# A minibinder against a KNR4-like protein

The surface covered by this 83-residue minibinder was made mostly of loops, offering aromatic and aliphatic side chains, exposed backbone and several acidic groups. It belonged to a putative cell wall assembly/cell proliferation coordinating protein, a KNR4-like protein from Flavobacteriaceae. All structures and binding outcomes here were computational predictions, and none came from an assay.

Target sequence: MNLDEIITHWKKSGIKLNDASSVNEILELEEILKFKFPSSFKYLYSRINGFKDYDSNEHMFTIYPLERIKIEYFDNQNINFIPFCDYLVNSHQIGFSKLDSKIYINYITEKNFNDIVANTFEESLIEIINNSDKIY

Starting binder: MKKYKEKVSEDELIEKIEKFLESGPLKKNPKPKANLRIQFGLPSEDVKELISDEDYEIYKSYNEKFFEKNPDLKQRLYDYLDK

Backbone model:
């Protein structure tokens, strides 16, 4: 399943999606976060800007718009974690490690994030769509 | 939960929680359950010790008025998380 198929899957599932982000919005976020997003992330957000109105998939996971990624990053105490997804009502989060660019789970009960979801952003979206044990 | 409540109505939040309660048991991994207990301000004693008293009060305060208005939902969440 590639990124275009992922977007189609969300649309067919009835998930409301925000309109595309601009290149400038993505670049501004990279500067604010001191982090370079992978090309797959930039591809996705250039076509849709996460889920609209806190919508979620059938397993209660939400993909953040860029504006929320920024807010959630600064609300976390761990400056090395960049969240782009959460479970339920902002329970645990899924995001990038700034240290290795891999995708992890962050729990509020732990000061560090140690639970890997995937090595790449695209793979993490597939784990989320498939409701993998790795996102819990 | 504060950010979710700031963006959605109480009715939408109730609906989301009710859908969660009907979704079946959580996966066996204990970390999501502990995280949810803290997030809702409903920790067991062992889970409460995983965060500072200050952080616990923040999460509790986010949920306080919502659960005062929805005491049956609070009890259902507590019972669900105890399993």
């Amino acid at each position: 399943m590639n990124l275009d198929e992922i977007i189609t899957h969300w649309k067919k599932s009835g998930i409301k999606l925000n309109d595309a982000s601009s290149v400038n919005e993505i670049l501004e976020l990279e500067e604010i976060l001191k982090f370079k997003f992978p090309s797959s992330f930039k591809y996705l957000y250039s076509r849709i800007n996460g889920f609209k109105d806190y919508d979620s998939n059938e397993h209660m996971f939400t993909i953040y718009p860029l504006e929320r990624i920024k807010i959630e990053y600064f609300d976390n105490q761990n400056i090395n974690f960049i969240p782009f997804c959460d479970y339920l009502v902002n329970s645990h989060q899924i995001g990038f490690s700034k240290l290795d660019s891999k995708i992890y789970i962050n729990y509020i009960t732990e000061k560090n994030f140690n639970d890997i979801v995937a090595n790449t952003f695209e793979e993490s979206l597939i784990e989320i769509i498939n409701n993998s044990d790795k996102i819990y | 939960m504060k950010k979710y409540k700031e963006k959605v109505s109480e009715d939408e939040l109730i609906e989301k929680i009710e859908k969660f309660l009907e979704s079946g048991p959580l996966k066996k991994n204990p970390k999501p359950k502990a995280n949810l207990r803290i997030q809702f301000g409903l920790p067991s004693e062992d889970v409460k010790e995983l965060i500072s008293d200050e952080d616990y009060e923040i999460y509790k305060s986010y949920n306080e008025k919502f659960f005062e208005k929805n005491p049956d939902l609070k009890q259902r969440l507590y019972d669900y998380l105890d399993k």

The binder's first helix lay against target Met60, Tyr87 and Leu88, and its second ran past target Val89, Ser91, Tyr107 and Ile108. Each variant carried substitutions in the binder and was compared with the parent sequence, the best design up to that point.

## Helix 2 and the binder's loops

The first variant combined Lys7Gln and Gln39Val. Lys7, in the amino-terminal loop, had rested on target Tyr54, while Gln39 in helix 2 had touched target Ser91 and Ile108 and hydrogen-bonded to the Asn90 backbone. The pair was expected to enhance affinity and became the parent sequence. Gln7 stayed on Tyr54, but Val39 only grazed the target, so the contacts did not explain the gain.

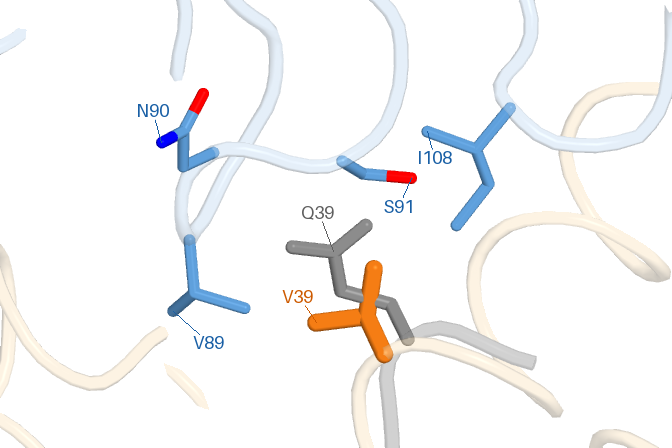
Gln39Val near target Val89, Asn90, Ser91 and Ile108, with the old side chain gray, the new one orange and target residues blue. Dashes in these pictures mark polar contacts in a single prediction; only those that persist from model to model count as bonds in the text.

Pro25Val changed a loop residue that had only brushed target Met60 and Tyr87. The calculation favored it, and it was carried forward. Val25 settled against target Tyr136, and binder Lys28 gained a salt bridge to target Asp133. Removing proline's constraint may have let the loop bring a nonpolar side chain to the aromatic ring.

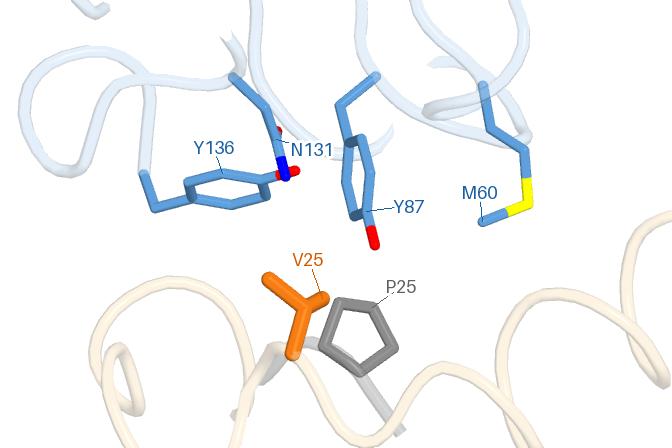
Pro25Val with target Met60, Tyr87, Asn131 and Tyr136.

Gln7Tyr and Lys28Trp replaced the glutamine on target Tyr54 and the lysine paired with target Asp133. They were predicted to be tolerated, without improvement, and the parent stayed. Tyr7 reached target Arg68 as well as Tyr54, whereas Trp28 found no stable partner. Either the effects offset each other or neither mattered much.

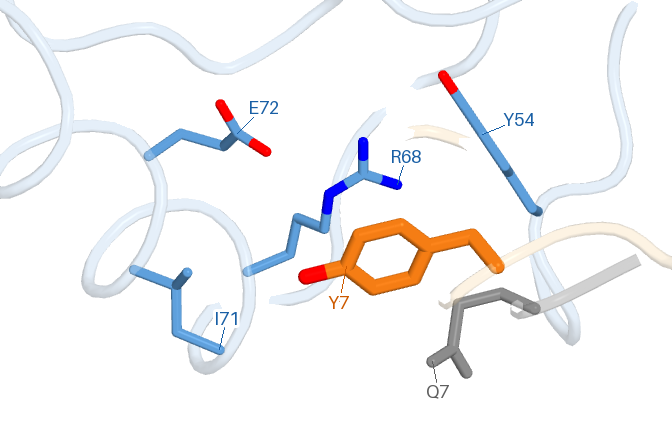
Gln7Tyr with target Tyr54, Arg68, Ile71 and Glu72.

## The acidic edge and the hydrophobic patch

Asn29Gln was paired with Lys31Met. Loop residue Asn29 had hydrogen-bonded to target Asp133 and touched Tyr136, while Lys31 in helix 2 had lain on target Tyr107 and formed salt bridges with Glu110 and Asp115. The variant scored far below the parent. Gln29 kept its partners, but Met31 turned toward target Tyr87 and Tyr136. Losing the positive charge beside the acidic residues was a plausible cause, though it was not tested alone.

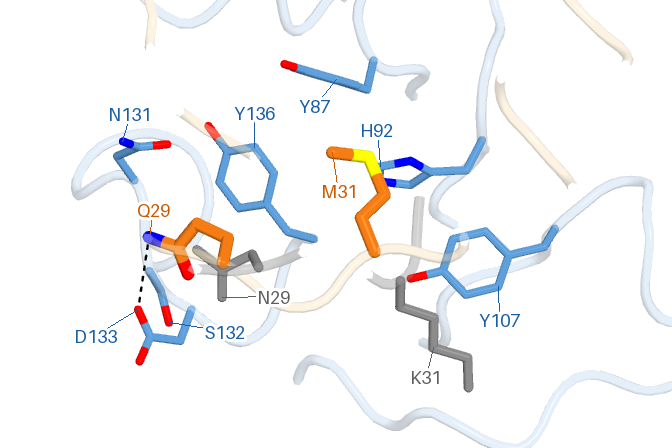
Asn29Gln and Lys31Met with target Tyr87, His92, Tyr107, Asp133 and Tyr136.

Tyr4Leu and Lys16Tyr altered a loop tyrosine lying on target Tyr54 and Val89 and a helix 1 lysine lying on target Met60 and Leu88. Together they were predicted to be highly damaging. The binder could not be placed reliably, leaving no contacts from which to judge either substitution.

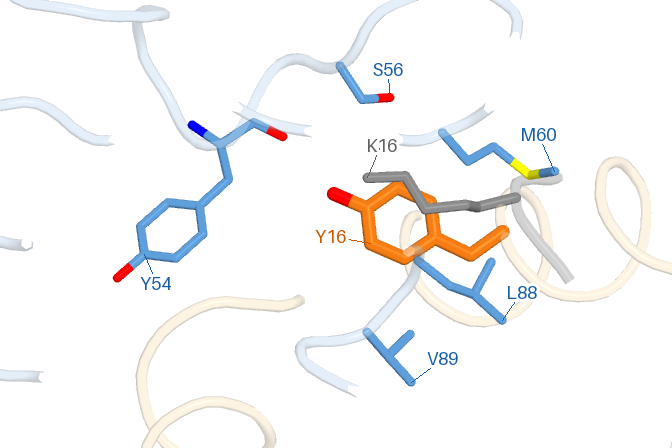
Lys16Tyr, superimposed on the parent's pose, with target Tyr54, Ser56, Met60, Leu88 and Val89.

Lys5Gln came with Leu36Val. Lys5 had no lasting target contact, and Leu36 in helix 2 had touched target Leu88 and Ser91. This combination was predicted to be advantageous and became the new parent. Gln5 just skimmed target Val89, and Val36 retained Leu88. Binder Asn35 gained a hydrogen bond to target Thr109, Val39 met target Val89, and Lys19 reached target Glu58. The smaller side chain at position 36 may have let helix 2 seat better.

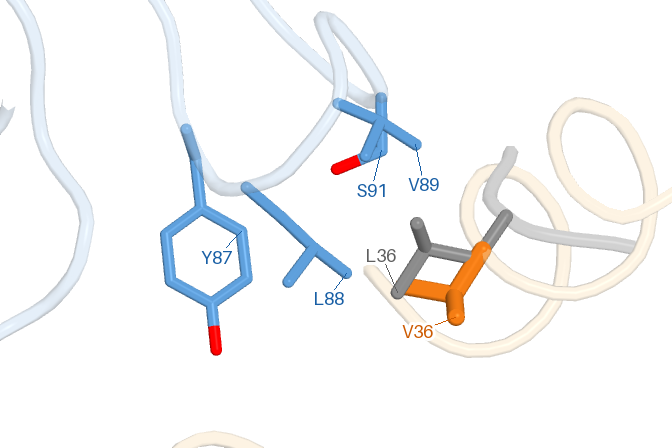
Leu36Val with target Tyr87, Leu88, Val89 and Ser91.

## Helix 2 and its neighbors

Lys31Tyr and Asn35Val changed two polar residues of helix 2. Lys31 had paired with target Glu110 and Asp115. Asn35 had nestled among target Ser91, Tyr107 and Ile108, hydrogen-bonding to Thr109 and to the backbone of Ile108 and Thr109. The calculation strongly disfavored the variant. No dependable binding mode emerged, perhaps because tyrosine lacked the charge and valine the hydrogen-bonding groups.

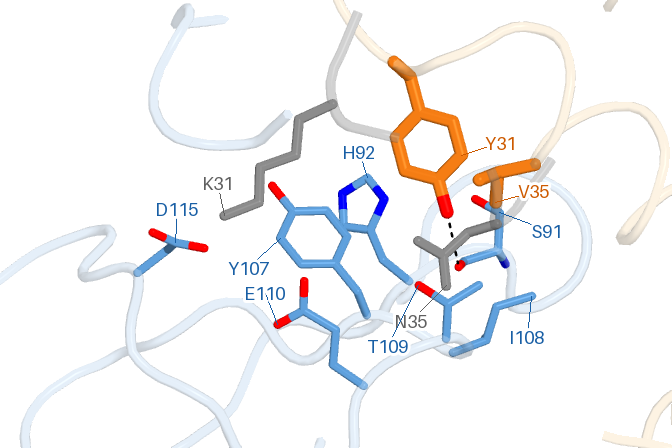
Lys31Tyr and Asn35Val with target Ser91, Tyr107, Ile108, Thr109, Glu110 and Asp115.

Val8Tyr and Pro32Val replaced a loop valine on target Tyr54 and a helix 2 proline against target His92 and Tyr136. They were expected to reduce affinity. Tyr8 added target Val89, but binder Tyr4 lost Tyr54, suggesting that the tyrosines competed for space. Val32 lost His92, and binder Asn29 let go of target Asp133.

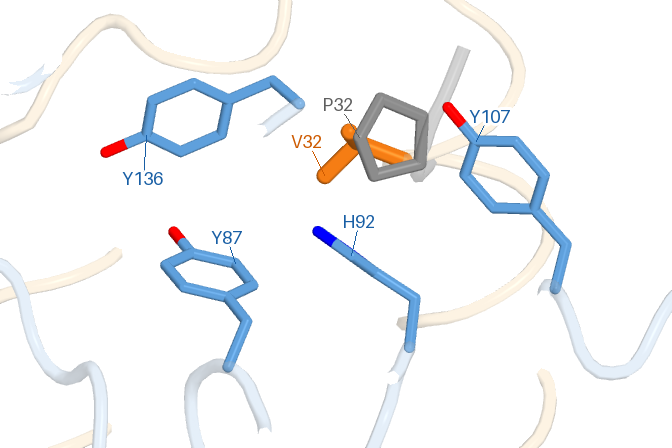
Pro32Val with target Tyr87, His92, Tyr107 and Tyr136.

Tyr4Thr and Asn29Ile removed the ring on target Tyr54 and Val89 and the amide bonded to target Asp133. The variant fell far below the parent in the calculation, and its position on the target was uncertain. Threonine offered less packing surface and isoleucine no side-chain hydrogen bond, so either could have been responsible.

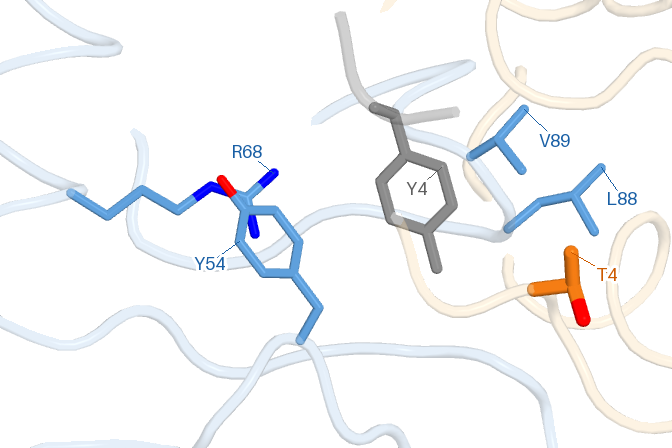
Tyr4Thr, superimposed on the parent's pose, with target Tyr54, Arg68, Leu88 and Val89.

Lys28Leu and Phe40Leu replaced the lysine at target Asp133 and a helix 2 phenylalanine covering target Leu88 and Val89. The pair was predicted to be damaging. Leu28 made no persistent contact, and Leu40 kept only Val89. Since Lys28 had been replaced before without net cost, the smaller side chain at position 40 was the likelier, though unproven, cause.

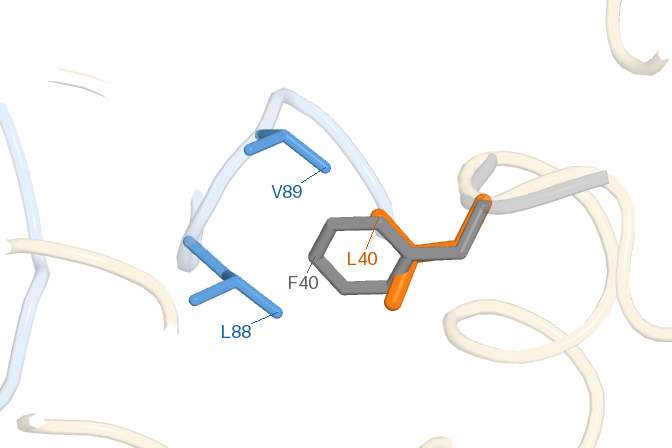
Phe40Leu with target Leu88 and Val89.

Asn35Ala and Leu50Gly trimmed the asparagine bonded to target Ile108 and Thr109 and a helix 3 leucine resting on Thr109. This variant scored below the parent. Ala35 touched only target Ser91, and binder Lys31 lost its salt bridge to target Glu110. Gly50 formed a backbone hydrogen bond with Thr109, which apparently did not make up for the losses.

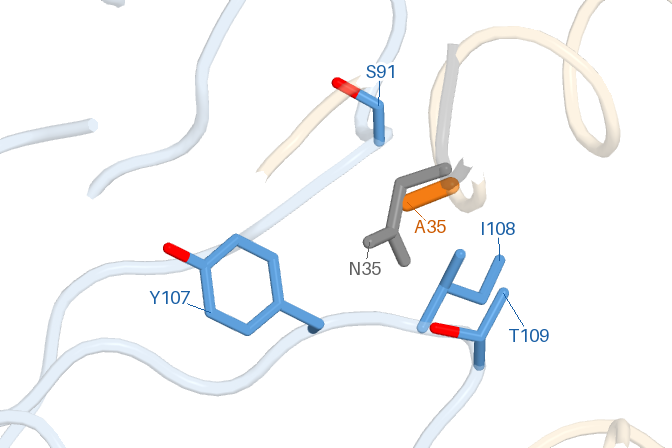
Asn35Ala with target Ser91, Tyr107, Ile108 and Thr109.

Lys28Arg kept the positive charge of the residue paired with target Asp133. It scored level with the parent and was not adopted. Arg28 scarcely reached Asp133, suggesting that this salt bridge contributed little.

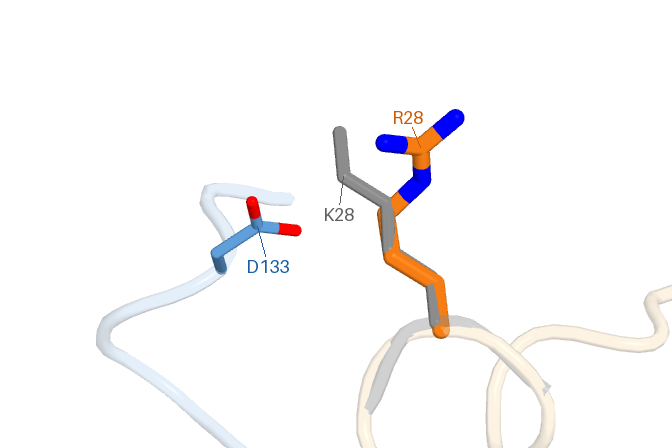
Lys28Arg with target Asp133.

## The faces of helices 1 and 2

Gln5Phe and Val36Leu changed the glutamine skimming target Val89 and the valine on target Leu88. The calculation disfavored them. Phe5 found no steady partner, and Leu36 touched target Ser91 instead of Leu88. Binder Lys16 also lost target Met60 and Leu88. This again suggested that valine fitted position 36 better, although position 5 had changed in both comparisons.

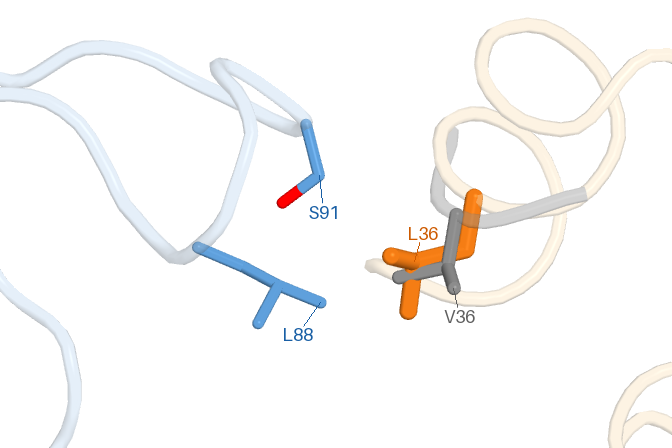
Val36Leu with target Leu88 and Ser91.

Lys16Thr shortened a helix 1 residue that had stretched across target Met60 and Leu88 and hydrogen-bonded to the Leu88 backbone. It was expected to reduce affinity sharply. Thr16 hardly reached either residue, and binder Lys19 and Phe20 lost target Glu58 and Tyr87, respectively. Lysine probably supplied both a flexible hydrocarbon chain for packing and a distant amino group for the backbone, a combination that threonine and tyrosine lacked.

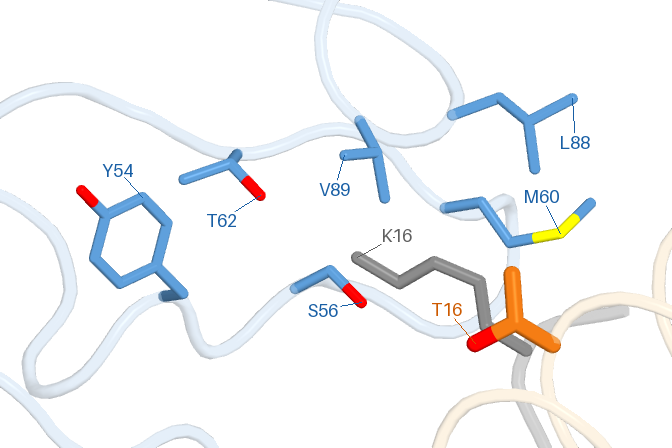
Lys16Thr with target Tyr54, Ser56, Met60, Thr62, Leu88 and Val89.

Phe20His was combined with Asn35Thr. Phe20 in helix 1 had covered target Met60, Tyr87 and Leu88, and Asn35 had bonded to target Ile108 and Thr109. The variant was predicted to be damaging. His20 hydrogen-bonded to Tyr87 but left Met60, while Thr35 bonded to the target's Ser91 backbone in place of the earlier partners. The new polar contacts seemed poor replacements for those lost.

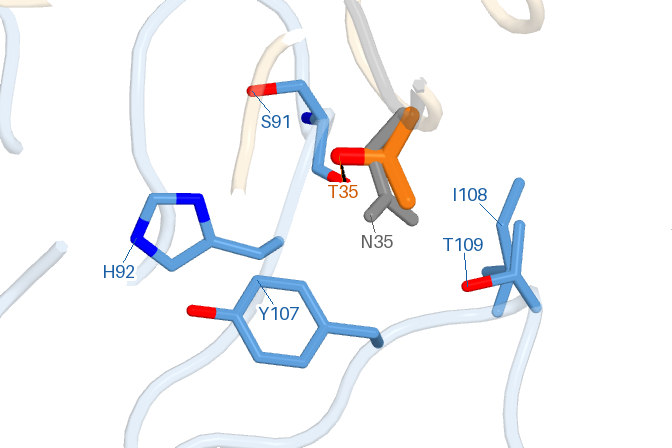
Asn35Thr with target Ser91, His92, Tyr107, Ile108 and Thr109.

Pro32Lys and Leu50Thr replaced the proline against target His92 and Tyr136 and the leucine on target Thr109. They scored far below the parent. Thr50 kept its contact, while Lys32 touched target Tyr107 and bonded to the Tyr136 backbone but, like valine before it, lost His92. Proline's compact ring may have suited both this niche and the start of the helix.

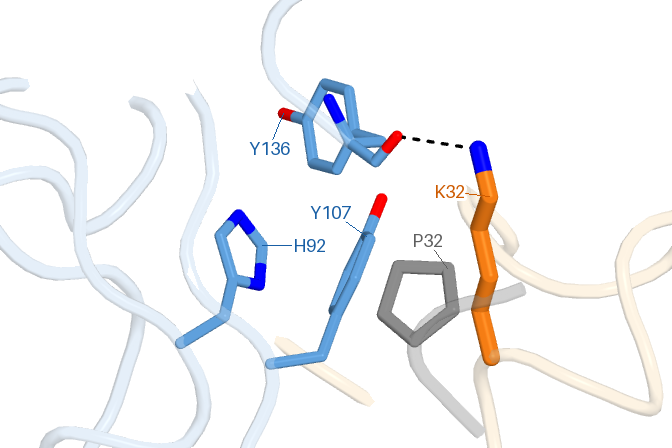
Pro32Lys with target His92, Tyr107 and Tyr136.

Asn35Val, on its own, removed the amide bonded to target Ile108 and Thr109. It was predicted to be severely damaging, and no reliable complex was obtained. This substitution alone could therefore account for the earlier result with Lys31Tyr. Valine, alanine and threonine all lacked asparagine's amide, which probably anchored helix 2 to the target loop.

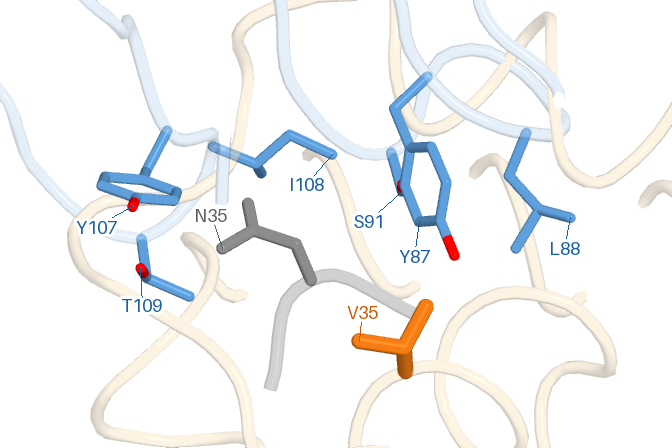
Asn35Val, superimposed on the parent's pose, with target Tyr87, Leu88, Ser91, Tyr107, Ile108 and Thr109.

## The assembled interface

The best design carried Lys5Gln, Lys7Gln, Pro25Val, Leu36Val and Gln39Val. It scored far above the starting binder, with a confidently predicted interface.

Final binder: MKKYQEQVSEDELIEKIEKFLESGVLKKNPKPKANVRIVFGLPSEDVKELISDEDYEIYKSYNEKFFEKNPDLKQRLYDYLDK

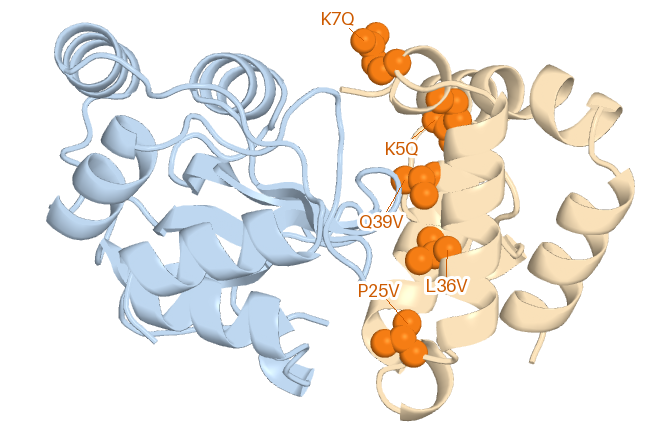
The final complex, with the target pale blue, the binder pale orange and side chains that differ from the start as orange spheres.

The predictions most clearly favored three binder residues, each supported by a single substitution: a long Lys16 reaching across target Met60 to the Leu88 backbone, a nonpolar Val25 against target Tyr136, and the Asn35 amide bonding to target Ile108 and Thr109.

Paired substitutions gave less certain support to aromatic residues at binder positions 4, 20 and 40, covering the target's hydrophobic surface from Tyr54 and Met60 to Val89, and to small valines at 36 and 39. They also pointed to Asn29 near target Asp133, a positive Lys31 facing target Glu110 and Asp115, and Pro32 against target His92. Positions 7 and 28 appeared more permissive.

The calculations argued against shortening Lys16 or removing the Asn35 amide and, more tentatively, against neutralizing Lys31, shrinking the aromatic residues or adding bulk at positions 8 and 36.